# Side-chain swaps in an antibody against STRMA_0193

The target is UPF0298 protein STRMA_0193 from Streptococcus.

Target sequence: MKTQKRLGLAVYLYYNRDARKLNKYGEILYHSRRMRYLIIYLNQEQSEEVINEIKHLKFVKEVLPSYLDDIDQNFVGNLTR

Starting antibody Fv, each chain numbered sequentially: VH: QVQLVQSGAEVKKPGASVKVSCKGSGYTSSMDLYHWVRQAPGQRLEWIGEIFVGDGEAKYNQKFKGRVTLTVDISASTAYMELSSLRSEDTAVYYCARHHLLKHFLVAFDIWGQGTLVTVSS VL: DVVMTQSPLSLPVTPGEPASISCRSSQSLVRSSGNTLLNWYLQKPGQSPQLLINGASNRASGVPDRFSGSGSGTDFTLKISRVEAEDVGVYYCMQGTQLPYTFGQGTKVEIK

A model of the two together, with the target as the first chain:
């Protein structure tokens, strides 16, 4: 497995109250209440299967990769995608 | 390496406000949280609040609700804490600390500023 | 608020000997993910706190392996296998499970 410096997922929600339903999939690192997303680090190597399951939850709007602390070239803040 | 440099000591009167700055050197990241923690003389460390660089949203210890405001200026790599309606019991050393969401995936304050003494006296 | 309680509050040590510091929380620090959100910090005389241990047992970068953390649930221990003169200072545990984050009272380690 090639190691990236850290890869989390940005999980966008329709409602903030549904955030707790994602606890079973991994560690919720941050919850943006204003923008209605979570940054979550998934439990272990189930990543592909779990990502697909999360995408299909009715309360999940979108799932995007969250890039690691790289040089300031990642300045554009693609977390909202 | 990344360092956090805070503004200098301040002496204030009760009822005044203080604004402490915390400037980061080195890489800054949209995944950084800046935390503020104080230590009154002879007391334990006390968490004041946090602000996420990625969304600019702050969360506060309810003990300070209404008196503290956290902001971040991304272009200056500087976080700020403003504490208003100062009282003598606010006399403390105020620290900023960095928490990178992805480096430790758990809450961890891995870089601390040098501290700013705020003295509130008549 | 989660209450963090350390013991002892003062710990005089002889260099070369082991030391042990206890931290107890009023609530479990284990999240549903199975992760434990307990940190240890050292504040050396005249310095800012520095991270020693995160996740109850994970040493931070640059921390010597004579430091180890253990425990789960509500009871945690920091051990120093062989105390050195540079290890003096105040040790704090901190919980990161819920806001506000809270610290123990501190344990002052000093040379006898």
């Amino acid at each position: 497995m090639k190691t990236q410096k850290r890869l989390g997922l940005a999980v966008y929600l329709y409602y903030n109250r549904d955030a707790r339903k994602l606890n079973k999939y991994g560690e919720i690192l941050y919850h943006s209440r204003r923008m209605r997303y979570l940054i979550i680090y998934l439990n272990q190597e189930q990543s592909e299967e779990v990502i697909n399951e999360i995408k299909h939850l009715k309360f999940v709007k979108e799932v995007l990769p969250s890039y690691l602390d790289d040089i300031d070239q990642n300045f554009v803040g693609n977390l909202t995608r | 390496q990344v360092q956090l440099v805070q503004s200098g000591a301040e002496v204030k009167k009760p009822g005044a406000s203080v604004k402490v700055s915390c400037k980061g050197s080195g890489y800054t990241s949209s995944m950084d949280l800046y935390h503020w923690v104080r230590q009154a003389p002879g007391q334990r460390l006390e968490w004041i609040g946090e602000i996420f660089v990625g969304d600019g949203e702050a969360k506060y210890n309810q003990k300070f609700k209404g008196r503290v405001t956290l902001t971040v200026d991304i272009s200056a790599s500087t976080a700020y804490m403003e504490l208003s309606s100062l009282r003598s019991e606010d006399t403390a050393v105020y620290y900023c600390a960095r928490h990178h969401l992805l480096k430790h995936f758990l809450v961890a304050f891995d870089i601390w500023g040098q501290g700013t003494l705020v003295t509130v006296s008549s | 608020d989660v209450v963090m309680t350390q013991s002892p509050l003062s710990l005089p040590v002889t260099p070369g000997e082991p030391a042990s510091i206890s931290c107890r929380s009023s609530q479990s620090l284990v999240r549903s993910s199975g992760n434990t959100l307990l940190n240890w910090y050292l504040q050396k005389p005249g310095q800012s706190p520095q991270l020693l241990i995160n996740g109850a047992s994970n040493r931070a970068s640059g921390v010597p392996d004579r430091f180890s953390g253990s425990g789960s649930g509500t009871d945690f221990t920091l051990k120093i296998s062989r105390v050195e003169a540079e290890d003096v200072g105040v040790y704090y545990c901190m919980q990161g499970t819920q806001l506000p984050y809270t610290f123990g009272q501190g344990t002052k380690v000093e040379i006898k």

All structures and binding effects here are computed, not measured.

## 1. Heavy H104->F / light N35->K

Heavy H104 has no consistent target contact, while light N35 hydrogen-bonds to target E27. What do phenylalanine and lysine do in their places?

Prediction: The ranking hardly moves, and the start remains the baseline. Heavy F104 only grazes target L29, as light K35 does target E27. The pose shifts and heavy D55 changes partners, so gains may offset losses.

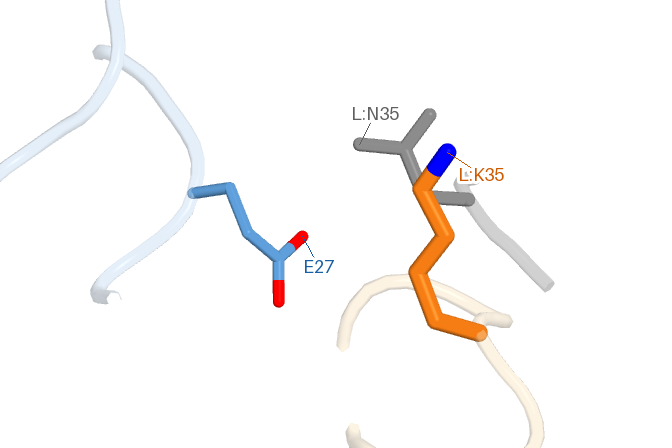
Light N35->K near target E27, with the old side chain gray, the new one orange and the target blue. Only one of the repeated predictions is pictured each time, with dashes for its possible hydrogen bonds; the text goes by what most predictions agree on, which may be fewer bonds.

## 2. Light L37->Y

Light L37, in CDR-L1, just brushes target E27. How does tyrosine compare?

Prediction: Predicted affinity rises, making this the baseline. In a shifted pose, light Y37 rests against target E27 and hydrogen-bonds to it. Its hydroxyl probably gives the carboxylate a partner that leucine cannot supply.

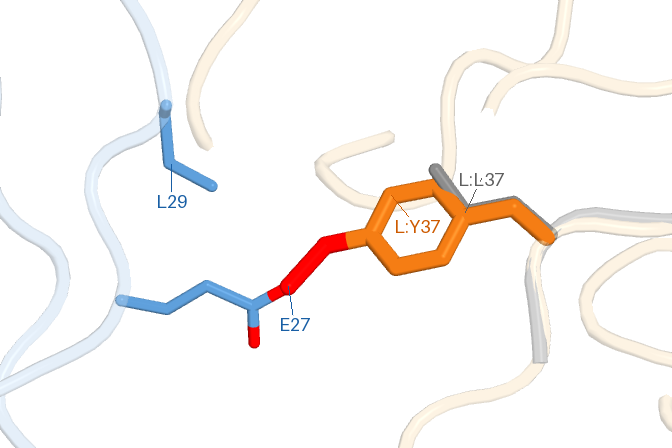
Light L37->Y near target E27 and L29, with the old binder laid onto the new pose.

## 3. Light N35->H / light N58->L

Light N35 hydrogen-bonds to target E27, and light N58, in CDR-L2, skims target N78. What follows from replacing both amides?

Prediction: The design ranks worse and is dropped. The pose moves, light H35 loses the hydrogen bond, and light L58 finds no lasting partner. The missing bond may contribute, but neither swap is tested alone.

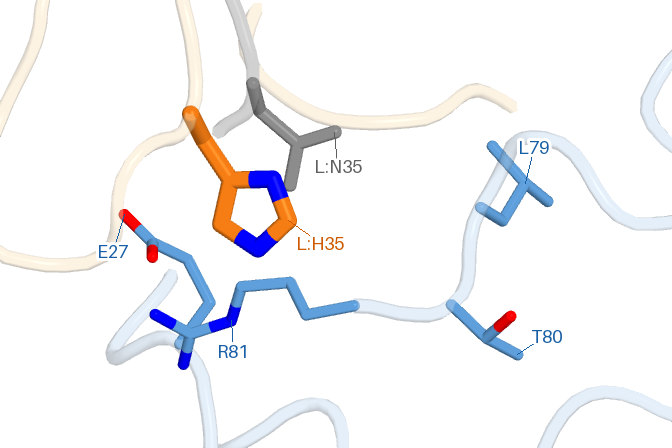
Light N35->H with target E27, L79, T80 and R81.

## 4. Heavy G54->R

Heavy G54, in CDR-H2, scarcely reaches target Y37. What happens with a long, charged side chain here?

Prediction: The swap is favored by the calculation and joins the baseline. Heavy R54 hydrogen-bonds to target Y12, likely thanks to its reach. The pose also adjusts, with heavy D55 bonding to target Y37 instead of Y30 and S32.

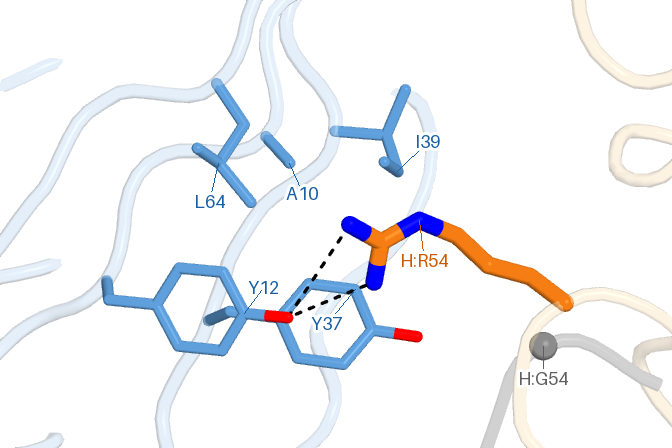
Heavy G54->R among target A10, Y12, Y37, I39 and L64.

## 5. Light N58->Q

Light N58 now lies against target V76. Does lengthening it by one carbon matter?

Prediction: Predicted affinity is essentially unchanged, so the baseline stands. Glutamine keeps no regular target contact, suggesting that the packing it gives up contributes little.

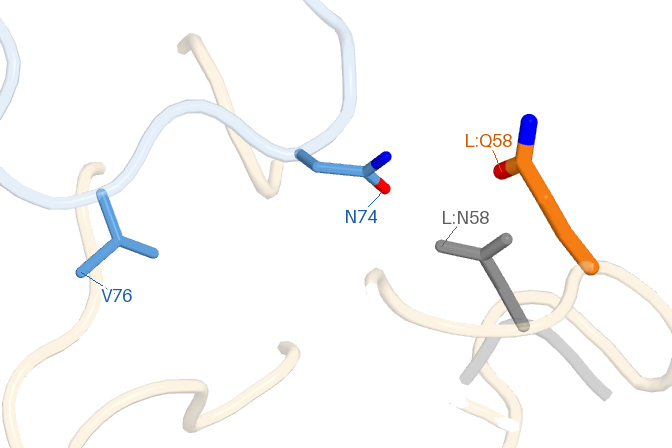
Light N58->Q beside target N74 and V76.

## 6. Light N54->Y

Light N54, a framework residue, makes glancing contact with target V76. What does an aromatic ring change?

Prediction: The design ranks level with the baseline and is not kept. Tyrosine packs against target F75 and hydrogen-bonds to its backbone, while heavy K103 meets target I71. These added contacts leave the flat result unexplained.

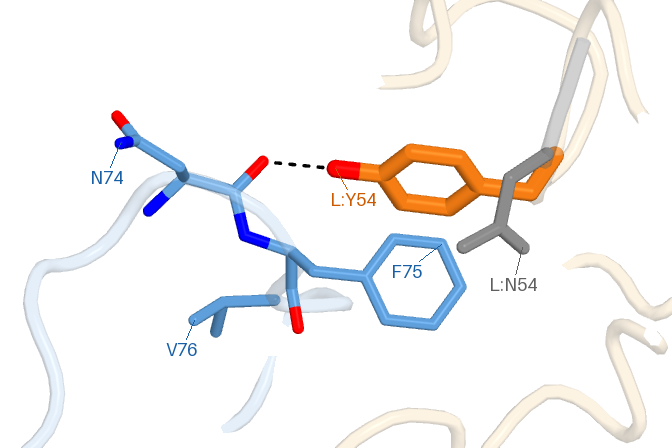
Light N54->Y beside target N74, F75 and V76.

## 7. Heavy F105->P / light S33->H

Heavy F105, in CDR-H3, contacts target L29, Y41, F75, V76, G77 and L79. Light S33, in CDR-L1, hydrogen-bonds to target E27. How do proline and histidine fare?

Prediction: The pair outperforms in silico, and both swaps enter the baseline. Heavy P105 retains target L29, Y41 and L79. Light H33 lies against target N23, G26 and E27, hydrogen-bonds to the backbones of the first two, and makes a backbone hydrogen bond with target T80. Heavy L102 also gains a backbone bond to target R6.

Proline may stiffen its loop while histidine broadens the polar interface, but the credit cannot be divided.

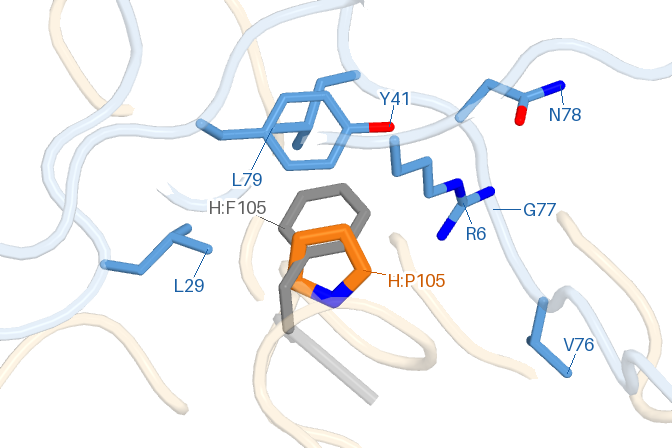
Heavy F105->P amid target residues including L29, Y41, V76 and L79.

## 8. Heavy E50->L / heavy L101->V

Heavy E50, in CDR-H2, grazes target Y30. Heavy L101, in CDR-H3, nestles against target L29, Y30 and I39. What comes of removing the charge and shortening the leucine?

Prediction: The modelled interaction gets much weaker, and the baseline holds. Heavy V101 keeps only target I39, and heavy L50 has no stable contact. The pose shifts, and heavy L102 and K103 lose their backbone bonds to target R6. Lost hydrophobic packing is a plausible cause, though either swap could be responsible.

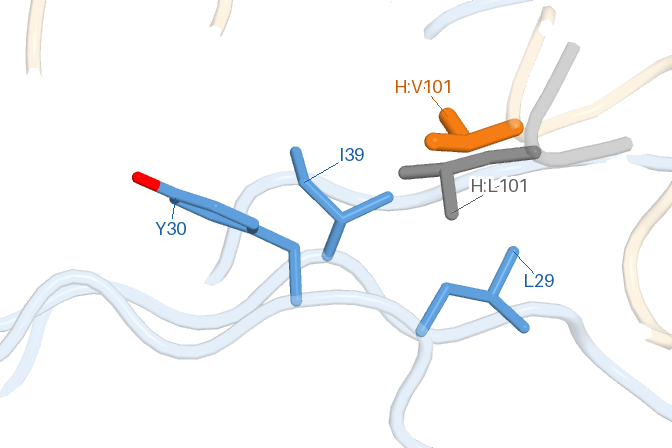
Heavy L101->V facing target L29, Y30 and I39.

## 9. Heavy R54->V / light N35->H

Heavy R54 hydrogen-bonds to target Y12 and leans on Y37. Light N35 now bonds to target E27 and T80 and touches L79. What do valine and histidine make of these sites?

Prediction: Predicted affinity falls sharply, so neither swap is kept. Heavy V54 only skims target Y37, and light H35 hardly meets target E27. Losing hydrogen bonds on both chains at once probably accounts for the drop.

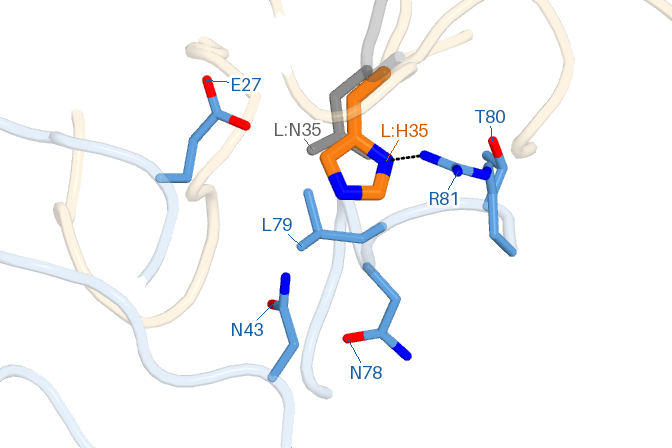
Light N35->H near target residues including E27, L79 and T80.

## 10. Heavy R54->T

Heavy R54 spans target Y12 and Y37. How does threonine do as the only swap?

Prediction: It underperforms in silico, and arginine stays. The pose shifts, and threonine holds no steady contact. Although it can form hydrogen bonds, it seems too short to reach either tyrosine.

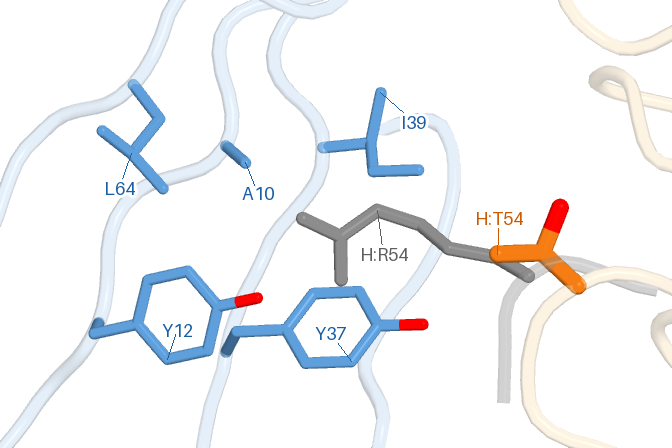
Heavy R54->T with target A10, Y12, Y37, I39 and L64.

## 11. Heavy L102->I / light N35->R

Heavy L102, in CDR-H3, has a backbone bond to target R6 and sits against L7, G8 and L68. Light N35 engages target E27, L79 and T80. What effect do isoleucine and arginine have?

Prediction: The calculation shows no real preference, leaving the baseline in place. In an altered pose, heavy I102 contacts target R6, L7, G8 and Y41. Light R35 forms a salt bridge with target E27 and touches Y41. The new contacts may compensate for the lost hydrogen bonds.

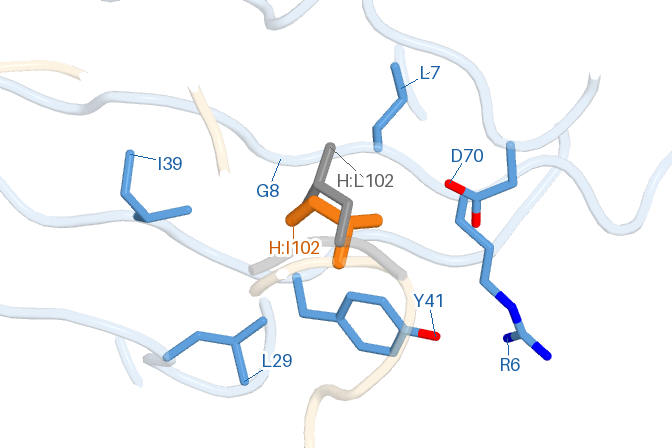
Heavy L102->I near target residues including R6, L7, G8 and Y41.

## 12. Heavy R54->S

Heavy R54 bonds to target Y12 and rests on Y37. What happens with small, polar serine?

Prediction: This swap is disfavored by the calculation and set aside. Serine engages neither tyrosine, and the backbone bonds from heavy L102 and K103 to target R6 disappear. As with threonine, polarity without reach appears insufficient.

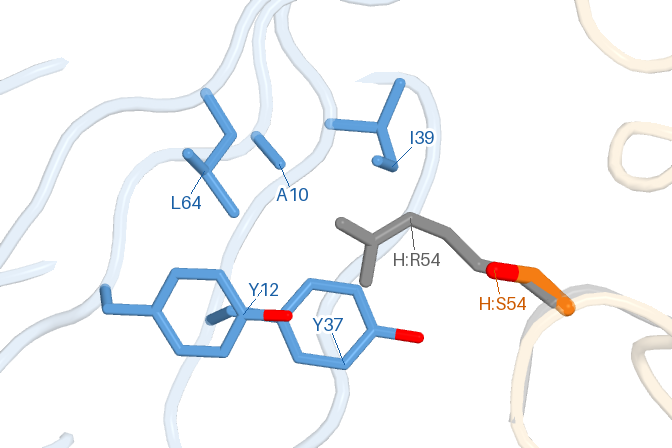
Heavy R54->S with target A10, Y12, Y37, I39 and L64.

## 13. Heavy L106->T

Heavy L106, in CDR-H3, touches target L79. Does a smaller, more polar residue make a difference?

Prediction: The modelled interaction stays about as strong, and the baseline is retained. Threonine gives up the contact, while heavy L102 moves its backbone bond from target R6 to Y41. The leucine may be dispensable because other binder residues also cover target L79.

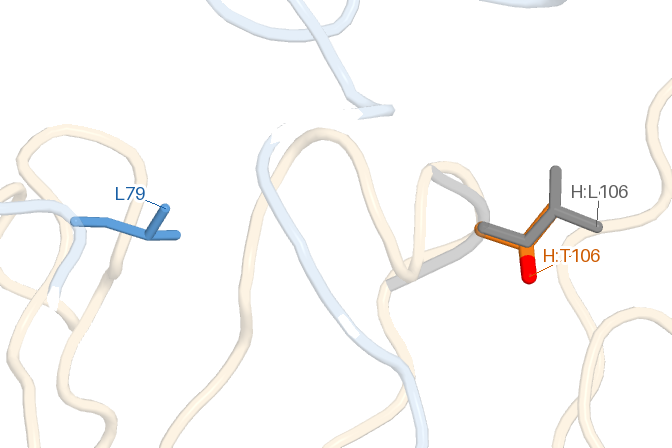
Heavy L106->T next to target L79.

## 14. Heavy L101->F

Heavy L101 fits against target L29, Y30 and I39. How does this patch respond to a larger hydrophobic side chain?

Prediction: The design ranks far worse, so leucine remains. Phenylalanine keeps target L29 and Y30 but loses I39, and heavy L102 parts from target G8. The rigid ring probably suits the shape of this site poorly, although the contact changes are modest for so large a drop.

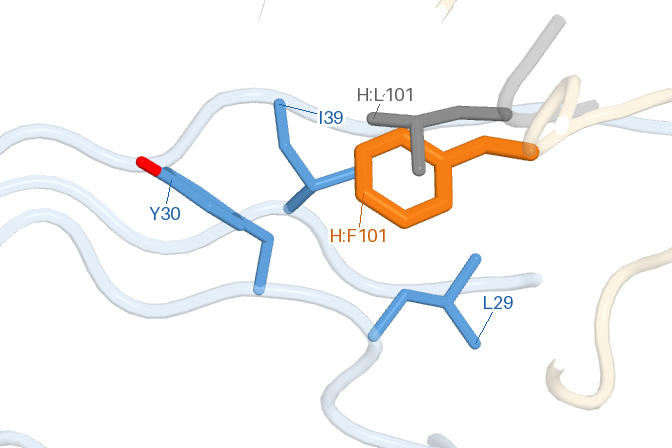
Heavy L101->F facing target L29, Y30 and I39.

## 15. Heavy F52->L / light G34->T

Heavy F52, in CDR-H2, packs against target Y30, Y37 and I39. Light G34, in CDR-L1, brushes target T80. What do leucine and threonine bring?

Prediction: Predicted affinity falls, and the pair is discarded. Light T34 gains a hydrogen bond to target T80, but heavy L52 keeps only target Y30, and light S32 and H33 lose target N23. Reduced aromatic packing, the loss of glycine's flexibility, or both could be the cause.

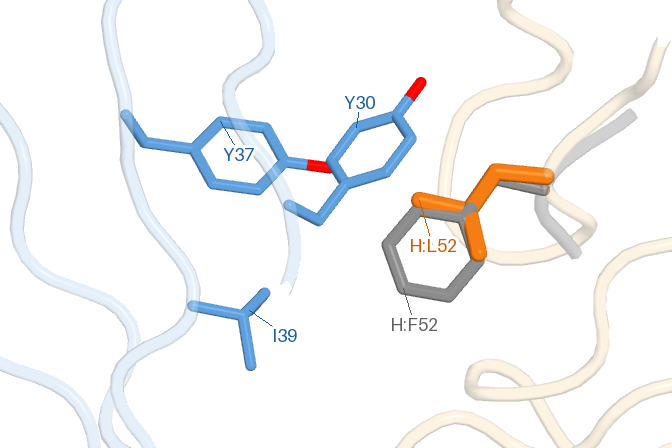
Heavy F52->L beside target Y30, Y37 and I39.

## What this target wants from a binder

The overall best is design 7, carrying heavy G54->R / heavy F105->P / light S33->H / light L37->Y. It ranks far better than the start, and its interface is predicted with confidence.

Final sequence: VH: QVQLVQSGAEVKKPGASVKVSCKGSGYTSSMDLYHWVRQAPGQRLEWIGEIFVRDGEAKYNQKFKGRVTLTVDISASTAYMELSSLRSEDTAVYYCARHHLLKHPLVAFDIWGQGTLVTVSS VL: DVVMTQSPLSLPVTPGEPASISCRSSQSLVRSHGNTYLNWYLQKPGQSPQLLINGASNRASGVPDRFSGSGSGTDFTLKISRVEAEDVGVYYCMQGTQLPYTFGQGTKVEIK

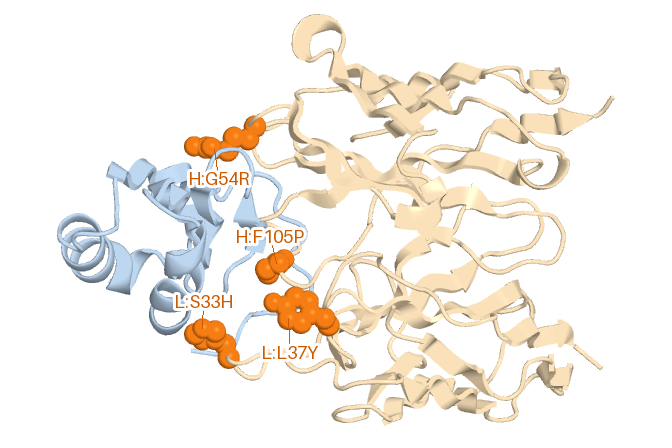
The final complex, with the target pale blue, the binder pale orange and side chains that differ from the start as orange spheres.

On the heavy chain, the predictions favor closely fitted hydrophobic groups over target L29, Y30, Y37 and I39: leucine at 101 and probably phenylalanine at 52. Heavy 54 does best with arginine, a long hydrogen-bond donor that reaches target Y12.

On the light chain, they favor polar partners around target E27. Tyrosine at light 37 has the clearest support, alongside the modelled salt bridge from light R31 and hydrogen bond from light N35. Light H33 and heavy P105 are supported only as a pair.

Swaps tried alone at light 54, light 58 and heavy 106 make little computed difference. The predictions argue against short side chains at heavy 54 and phenylalanine at heavy 101. Valine at heavy 101, leucine at heavy 52 and histidine at light 35 also look best avoided, though each appears only alongside another swap.